Reshaping a nanobody against a glutaredoxin domain

A cysteine in a loop, the first of a CPWC motif, is the landmark of the site on this glutaredoxin domain-containing protein. The binder is a nanobody of 120 residues, numbered sequentially along its chain and not by an antibody scheme. All structures here are predictions, and every verdict on binding is calculated from them, not measured.

Target sequence: MSAREVKVYSTPTCPWCRKVKQFFEDNGIEYKDFNVAEDSAAREEMINKCKQLAVPTICIDGEVIVGFNEAQLKEKLGL

Starting nanobody: QVQLQESGGGLVQAGGSLRLSCAASGSSIRNKIIDWDRQAPGKQRELVATITSRGRTDYADSVKGRFTISRDNAKNTVYLQMNSLKPEDTAVYYCNAWIFDENYRLEQYWGQGTQVTVSS

Predicted starting complex, target first:
């Protein structure tokens, strides 16, 4: 079983960010949460490396998913 | 709609100091991410300093220890204190704000810029 690197770029006030994190927790998916309102390096990473301006942005093994797209997340994660 | 206006630029001798101001109107800068960028002639714009909603700061390596970003929420103003200025600091300095819209997408709002010229 290969390890998956799951990163979530989020803010505390974003309802969809909370929903995606709850989805990961409900399905036993480990993830790292990056608060782009307070972490300037995480903000720059989201904008410059992921090419995204919207939260939540999810990066799974280098693939970028924008927003809480449950179908896309399930497919990528084999759920 | 936030509007940003820089001031405090001018001509200064090397080793001198300037304090730039970024006055905001139309919206509060409380809890907003505010950056200072600069652009020298013929060069790309570069990030100089950032201040987060909770007051955390970060700086470009070229200005660390010489520049300080701060925010006065009561005056709706962000400052850039520039000490030990060098000729290579000569540039137009812009403040800008990163604000999430209703769809949680970052939008960037820029001031018009203020010229800083450091003579040798």
């Amino acid at each position: 079983m290969s390890a998956r690197e799951v990163k979530v770029y989020s803010t505390p006030t974003c309802p969809w960010c909370r929903k995606v994190k709850q989805f990961f927790e409900d399905n036993g998916i480990e993830y790292k949460d990056f608060n782009v309102a307070e972490d300037s390096a995480a903000r720059e990473e989201m904008i410059n490396k992921c090419k995204q301006l919207a939260v939540p942005t999810i990066c799974i093994d280098g693939e970028v998913i924008v927003g809480f797209n449950e179908a896309q997340l399930k497919e990528k994660l084999g759920l | 709609q936030v509007q940003l206006q820089e001031s405090g630029g001018g001509l200064v001798q090397a080793g001198g100091s300037l304090r730039l101001s970024c006055a905001a109107s139309g919206s509060s800068i409380r809890n907003k991410i505010i950056d200072w960028d600069r652009q020298a002639p013929g060069k790309q714009r570069e990030l100089v300093a950032t201040i987060t909603s909770r007051g955390r700061t970060d700086y470009a390596d070229s200005v660390k220890g010489r520049f300080t970003i701060s925010r006065d929420n009561a005056k709706n103003t962000v400052y850039l204190q520039m000490n030990s200025l060098k000729p290579e600091d000569t540039a137009v300095y812009y403040c800008n704000a990163w604000i999430f819209d209703e769809n949680y997408r970052l939008e960037q709002y820029w001031g018009q810029g203020t010229q800083v010229t450091v003579s040798s």

At the start, the nanobody's CDR3 lies against target residues T11, C14, P15, I47 and the L53 to V55 loop. CDR2 meets the target's loop residue E38, while CDR1 reaches A37 and the helical R43. Each design applies swaps to the working design, the best so far, and is compared with it. Swaps always refer to nanobody residues.

The first design makes T52S and S53A in CDR2, and predicted affinity is higher. S52 keeps the threonine's hydrogen bond and packing with target E38. Position 53 gives up its hydrogen bonds to E38, and the alanine instead bonds backbone to backbone with target A37. Smaller side chains may let the loops settle together, though neither swap is tested alone. Both enter the working design.

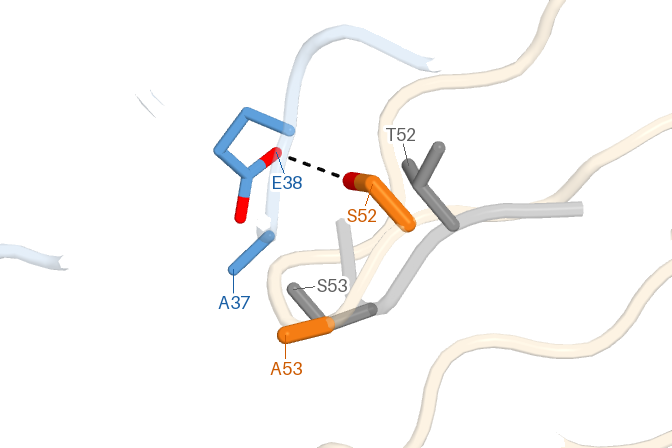
T52S and S53A beside target A37 and E38, with old side chains in gray, new ones in orange and target residues in blue. In every panel, a dashed line is a polar contact in that particular model; a bond that most other predictions lack is treated as absent in the text.

With R54Q, also in CDR2, computed binding goes down. Glutamine still rests against target E38, but the backbone hydrogen bond is lost. Removing a positive charge beside a glutamate may also cost something. R54 stays.

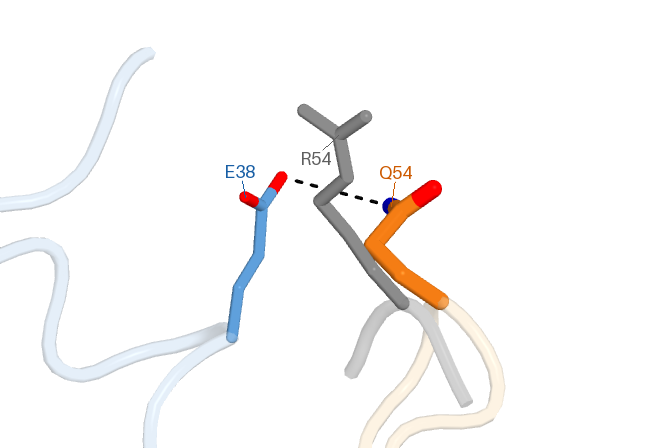
R54Q near target E38, with the old binder laid onto the new pose.

W98F, Y104H and R105F together in CDR3 are strongly disfavored by the calculation. Before the swaps, W98 lies against target I47, R105 against L53 and A54, and Y104 against C14, P15 and V55, with a backbone bond to V55. Afterwards no reliable pose emerges, so the loss cannot be traced to any one contact, and the swaps are dropped.

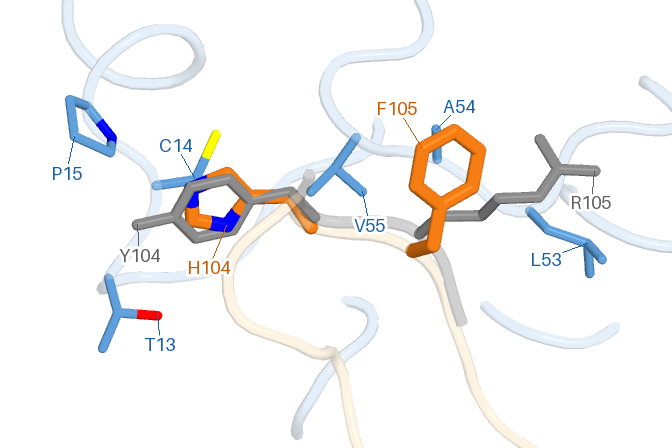
Y104H and R105F with target C14, P15 and L53 to V55.

Combining I33L and D35F in CDR1 with F100Y in CDR3 is predicted to weaken binding greatly. The original residues pack on target A37 and R43, form a salt bridge with R43, and cover T11 and V55, respectively. The variant's placement is uncertain. Phenylalanine cannot replace a salt bridge, and tyrosine brings a hydroxyl to a largely nonpolar patch; either could matter. None is kept.

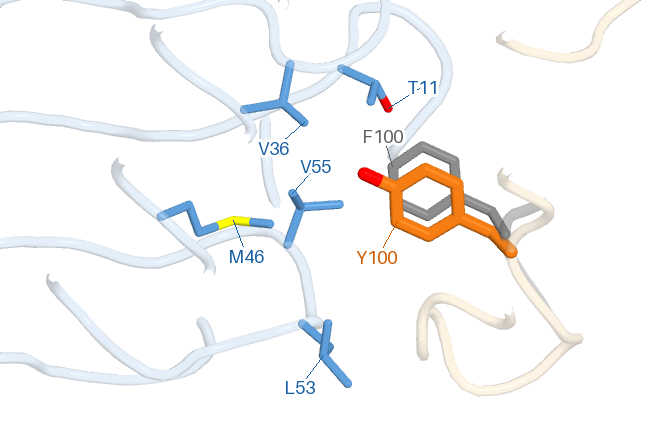
F100Y near target T11, V36 and V55, with the variant laid onto the earlier design's pose.

A53H alone, in CDR2, sends computed binding sharply down. Alanine's backbone bonds to target A37, whereas the histidine variant cannot be placed with confidence. A ring probably needs more room than this close approach allows, and A53 remains.

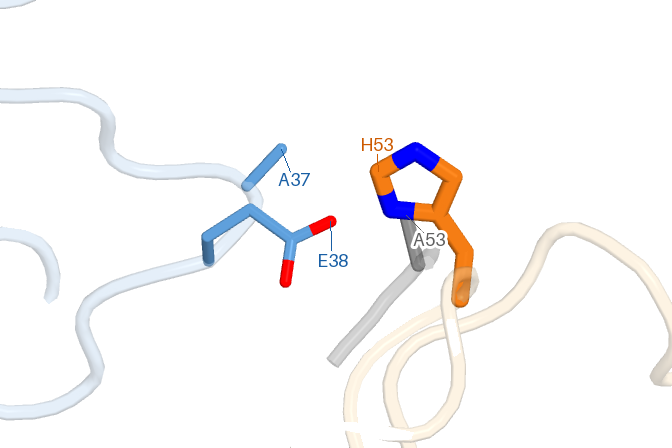
A53H beside target A37 and E38.

For F100W and L106N in CDR3, predicted affinity is much lower. F100 normally covers target T11 and V55, while L106 leans on R43 and pairs its backbone with L53. The new complex is too uncertain to read. Tryptophan may be too large, or asparagine too polar to replace leucine's packing. The pair is discarded.

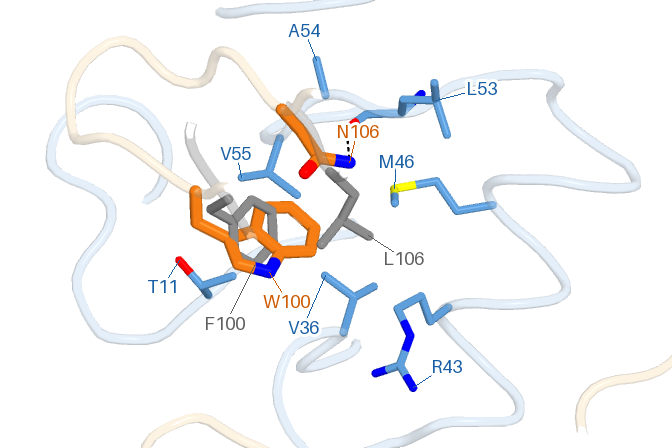
F100W and L106N with target T11, R43, L53 and V55.

The calculation heavily disfavors I33W, S52K and Y104F, one swap in each CDR. They replace residues touching target A37 and R43, E38, and the C14, P15 and V55 patch, respectively, and leave no trustworthy pose. Lysine might seem a natural partner for E38, but it is far longer than serine, and its effect is mixed with the others. The working design stands.

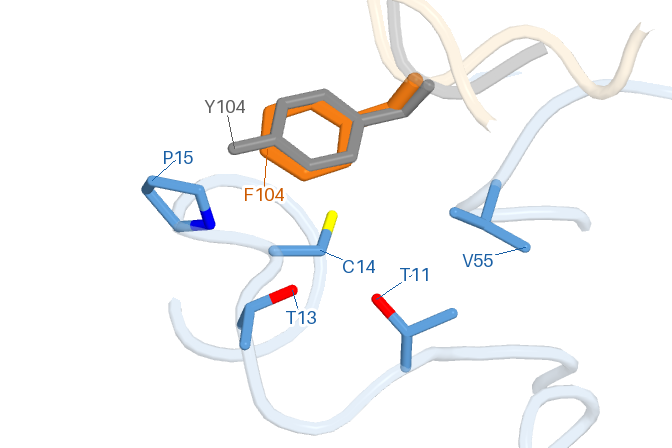
Y104F near target C14, P15 and V55.

F100V by itself, in CDR3, is predicted to weaken binding greatly. The ring's contacts with target T11 and V55 give way to a complex with no dependable arrangement. Valine is also hydrophobic, so the inference is that this spot needs phenylalanine's reach and flat shape. F100 stays.

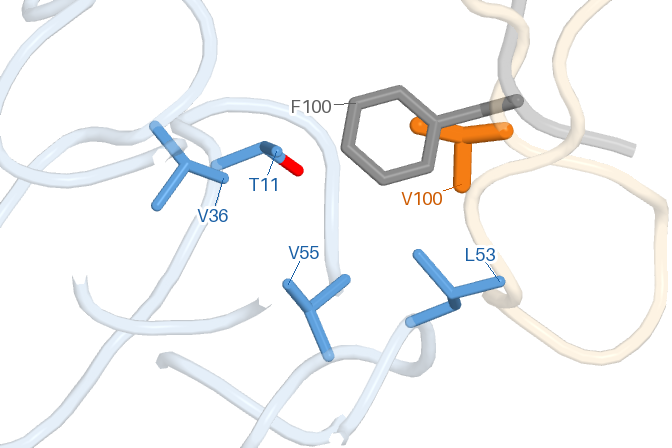
F100V with target T11, V36, L53 and V55.

Computed binding falls steeply with D35H, A53L and L106F, again one swap per CDR. The salt bridge to target R43 becomes a hydrogen bond from histidine, and the leucine at 53 only grazes A37 and E38, losing the backbone bond. F106 keeps its contact with R43 and its backbone bond to target L53, and adds packing on M46 and L53. That extra packing does not save the combination, which is set aside.

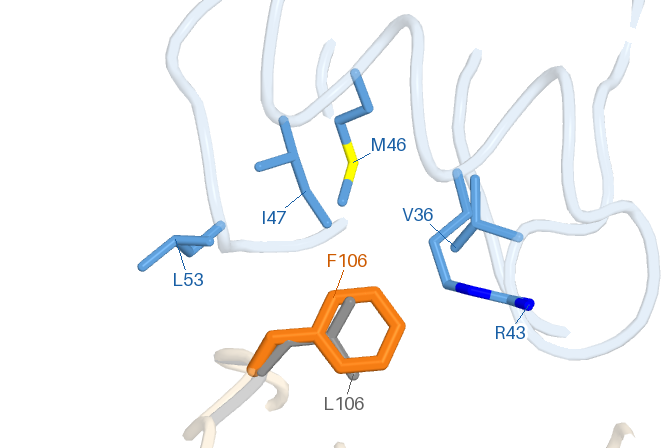
L106F among target R43, M46, I47 and L53.

D35F, A53P and R105T, in CDR1, CDR2 and CDR3, give a far lower predicted affinity. They alter the salt bridge to target R43, the backbone bond to A37 and the packing on L53 and A54, and no credible pose results. Proline lacks a backbone NH and restricts loop shape, one of several possible causes. These swaps are dropped too.

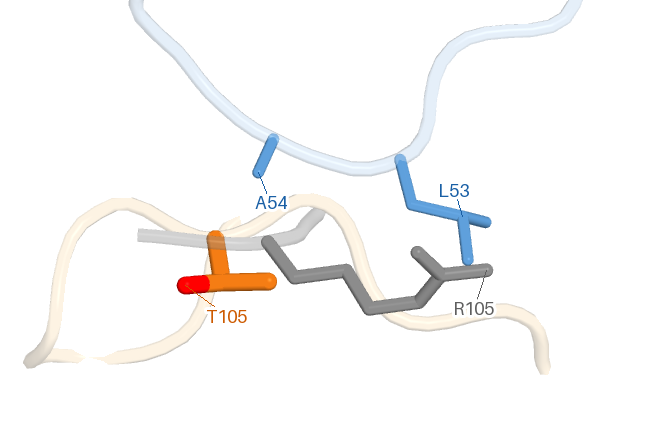
R105T beside target L53 and A54.

Q108R in CDR3 leaves computed binding about the same. Neither glutamine nor arginine holds a steady contact with the target, which fits the neutral result. The working design keeps Q108.

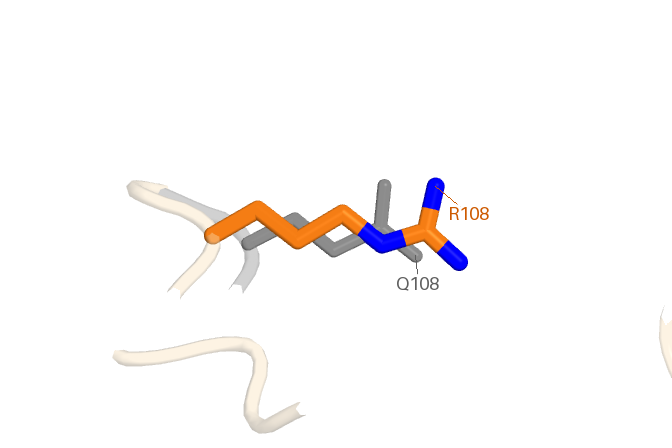
Q108R, with no target residue close enough to be drawn.

K32Y in CDR1, with W98L and I99T in CDR3, is favored by the calculation. Positions 32 and 99 have no stable target contact before or after, and leucine gives up the tryptophan's packing on target I47. Elsewhere, nanobody R56 gains packing on E38, F100 on V36 and L106 on I47, while the backbone bonds from A53 to A37 and R54 to E38 disappear. The benefit may be indirect, through a resettling of the loops, and no single swap can take the credit. All three join the working design.

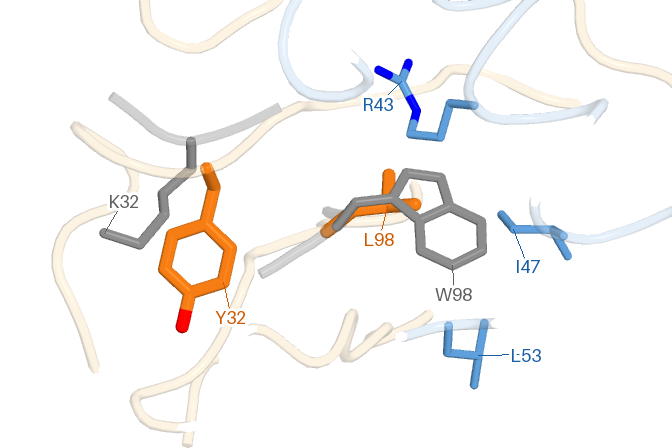
W98L and K32Y, with target R43, I47 and L53.

Changing CDR2 with S52G, R56Y and D58N makes predicted affinity much lower. In the working design, S52 and R56 both hydrogen-bond to and pack on target E38, and D58 bonds to S40 in the helix. The variant has no well-defined pose. Losing a hydroxyl and both charges plausibly undoes this polar network, so the original residues remain.

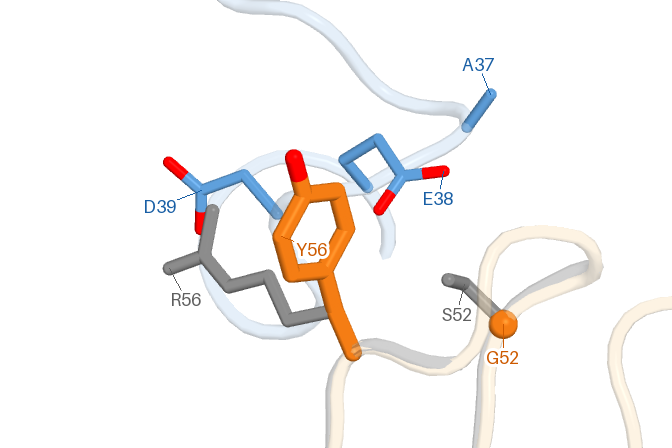
R56Y and S52G near target A37, E38 and D39, with the variant laid onto the earlier design's pose.

Q108R returns on the updated CDR3, and is predicted to strengthen binding. Where glutamine has no lasting contact, arginine now brushes target E44 and I47. Attraction to the glutamate could help, although so light a touch is a thin explanation. A swap's effect can evidently depend on its surroundings, and R108 is carried forward.

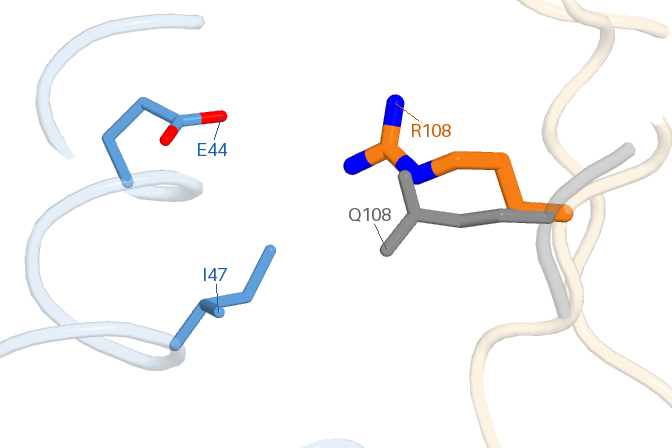
Q108R near target E44 and I47.

With I33F in CDR1 and L98Q in CDR3, computed binding drops a long way. F33 packs on target A37 and R43 as isoleucine does, and Q98 skims R43 and I47 where leucine skims R43. Nanobody D35 regains a salt bridge to R43 that the working design lacks, and F100 reaches M46, but the hydrogen bonds from T50 to R43 and D58 to S40 are lost. The bulkier ring may displace CDR2 from the helix. Neither swap is adopted.

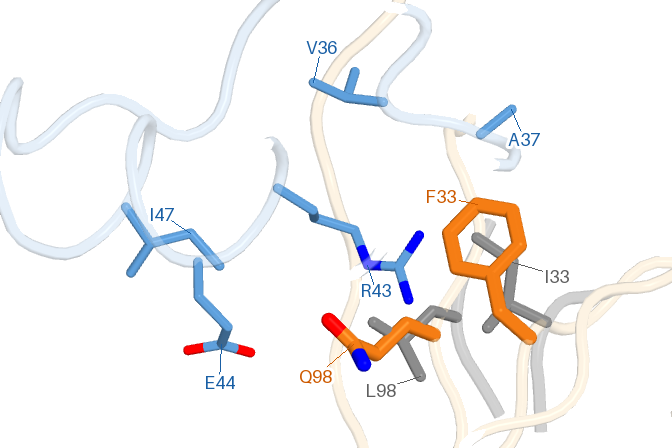
I33F and L98Q with target A37, R43 and I47.

D58V in CDR2, with F100V and R105E in CDR3, is strongly disfavored by the calculation. The old residues bond to target S40, cover T11, V36 and V55, and rest on L53, respectively; the new ones yield no convincing complex. F100V was costly alone in an earlier background and may be enough to explain this. The set is rejected.

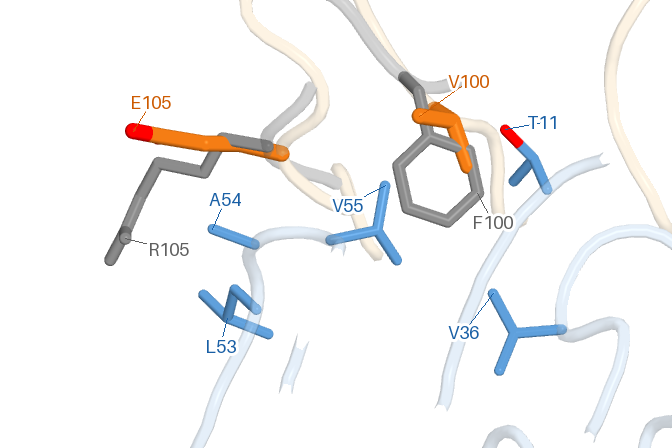
F100V and R105E with target T11, V36, L53 and V55.

Predicted affinity is far lower for S52Y and D58T in CDR2. These replace the hydrogen-bonding partners of target E38 and S40, and the binder's position becomes uncertain. Both newcomers have hydroxyls, but tyrosine is much larger than serine and threonine lacks aspartate's charge, so they probably cannot make the same bonds. S52 and D58 stay.

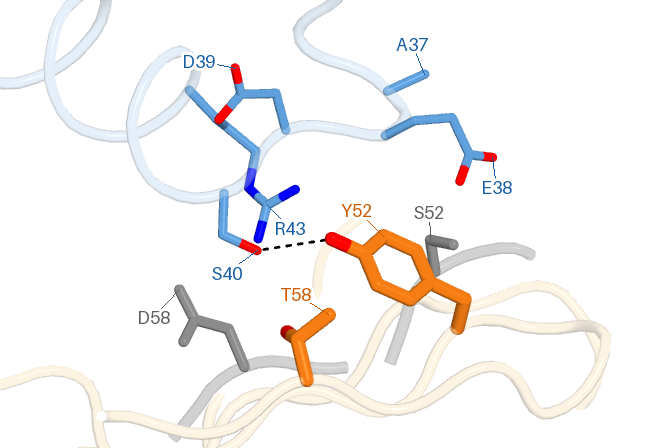
S52Y and D58T near target E38, S40 and R43.

R56K in CDR2 makes no real difference to computed binding. Lysine touches target E38 more lightly than arginine, while nanobody F100 gains packing on A37. Keeping the positive charge may be sufficient here. The working design retains R56.

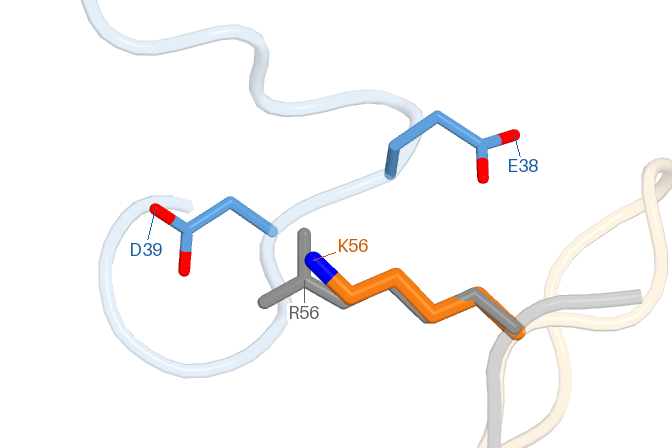
R56K beside target E38 and D39.

The best design overall carries K32Y, T52S, S53A, W98L, I99T and Q108R. Its predicted affinity is far higher than the starting nanobody's, and its interface is modelled with confidence.

Final nanobody: QVQLQESGGGLVQAGGSLRLSCAASGSSIRNYIIDWDRQAPGKQRELVATISARGRTDYADSVKGRFTISRDNAKNTVYLQMNSLKPEDTAVYYCNALTFDENYRLERYWGQGTQVTVSS

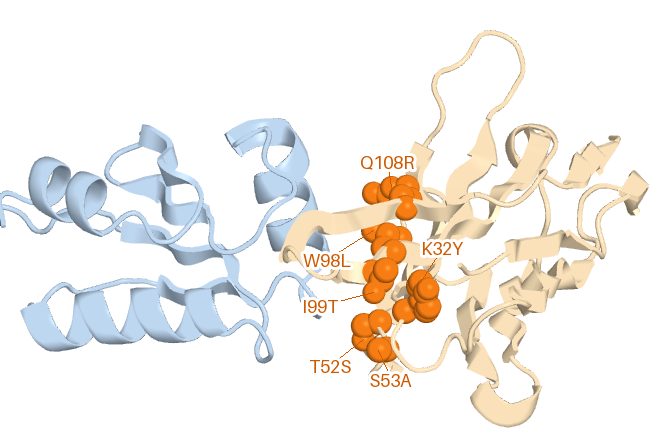
The whole final complex, with the target in pale blue, the binder in pale orange and side chains that differ from the start as orange spheres.

Against this target, the predictions favor a CDR3 that combines packing with backbone pairing. Phenylalanine at 100 covers target T11, V36 and V55. Y104 lies on C14 and P15 and bonds to the V55 backbone, R105 rests on L53, and L106 packs on R43, I47 and L53 while bonding to the L53 backbone. In CDR1, I33 sits against A37 and R43. Arginine at 108 is favored in the later background.

In CDR2, the predictions favor small residues at 52 and 53, positive ones at 54 and 56 around target E38, and hydrogen bonds from T50 to R43 and D58 to S40. The clearest things to avoid are valine at 100, histidine at 53 and glutamine at 54, each disfavored alone. Bulky residues at 33 and 52 and replacements of D58 also fare poorly in the calculation, though they are only tried alongside other swaps.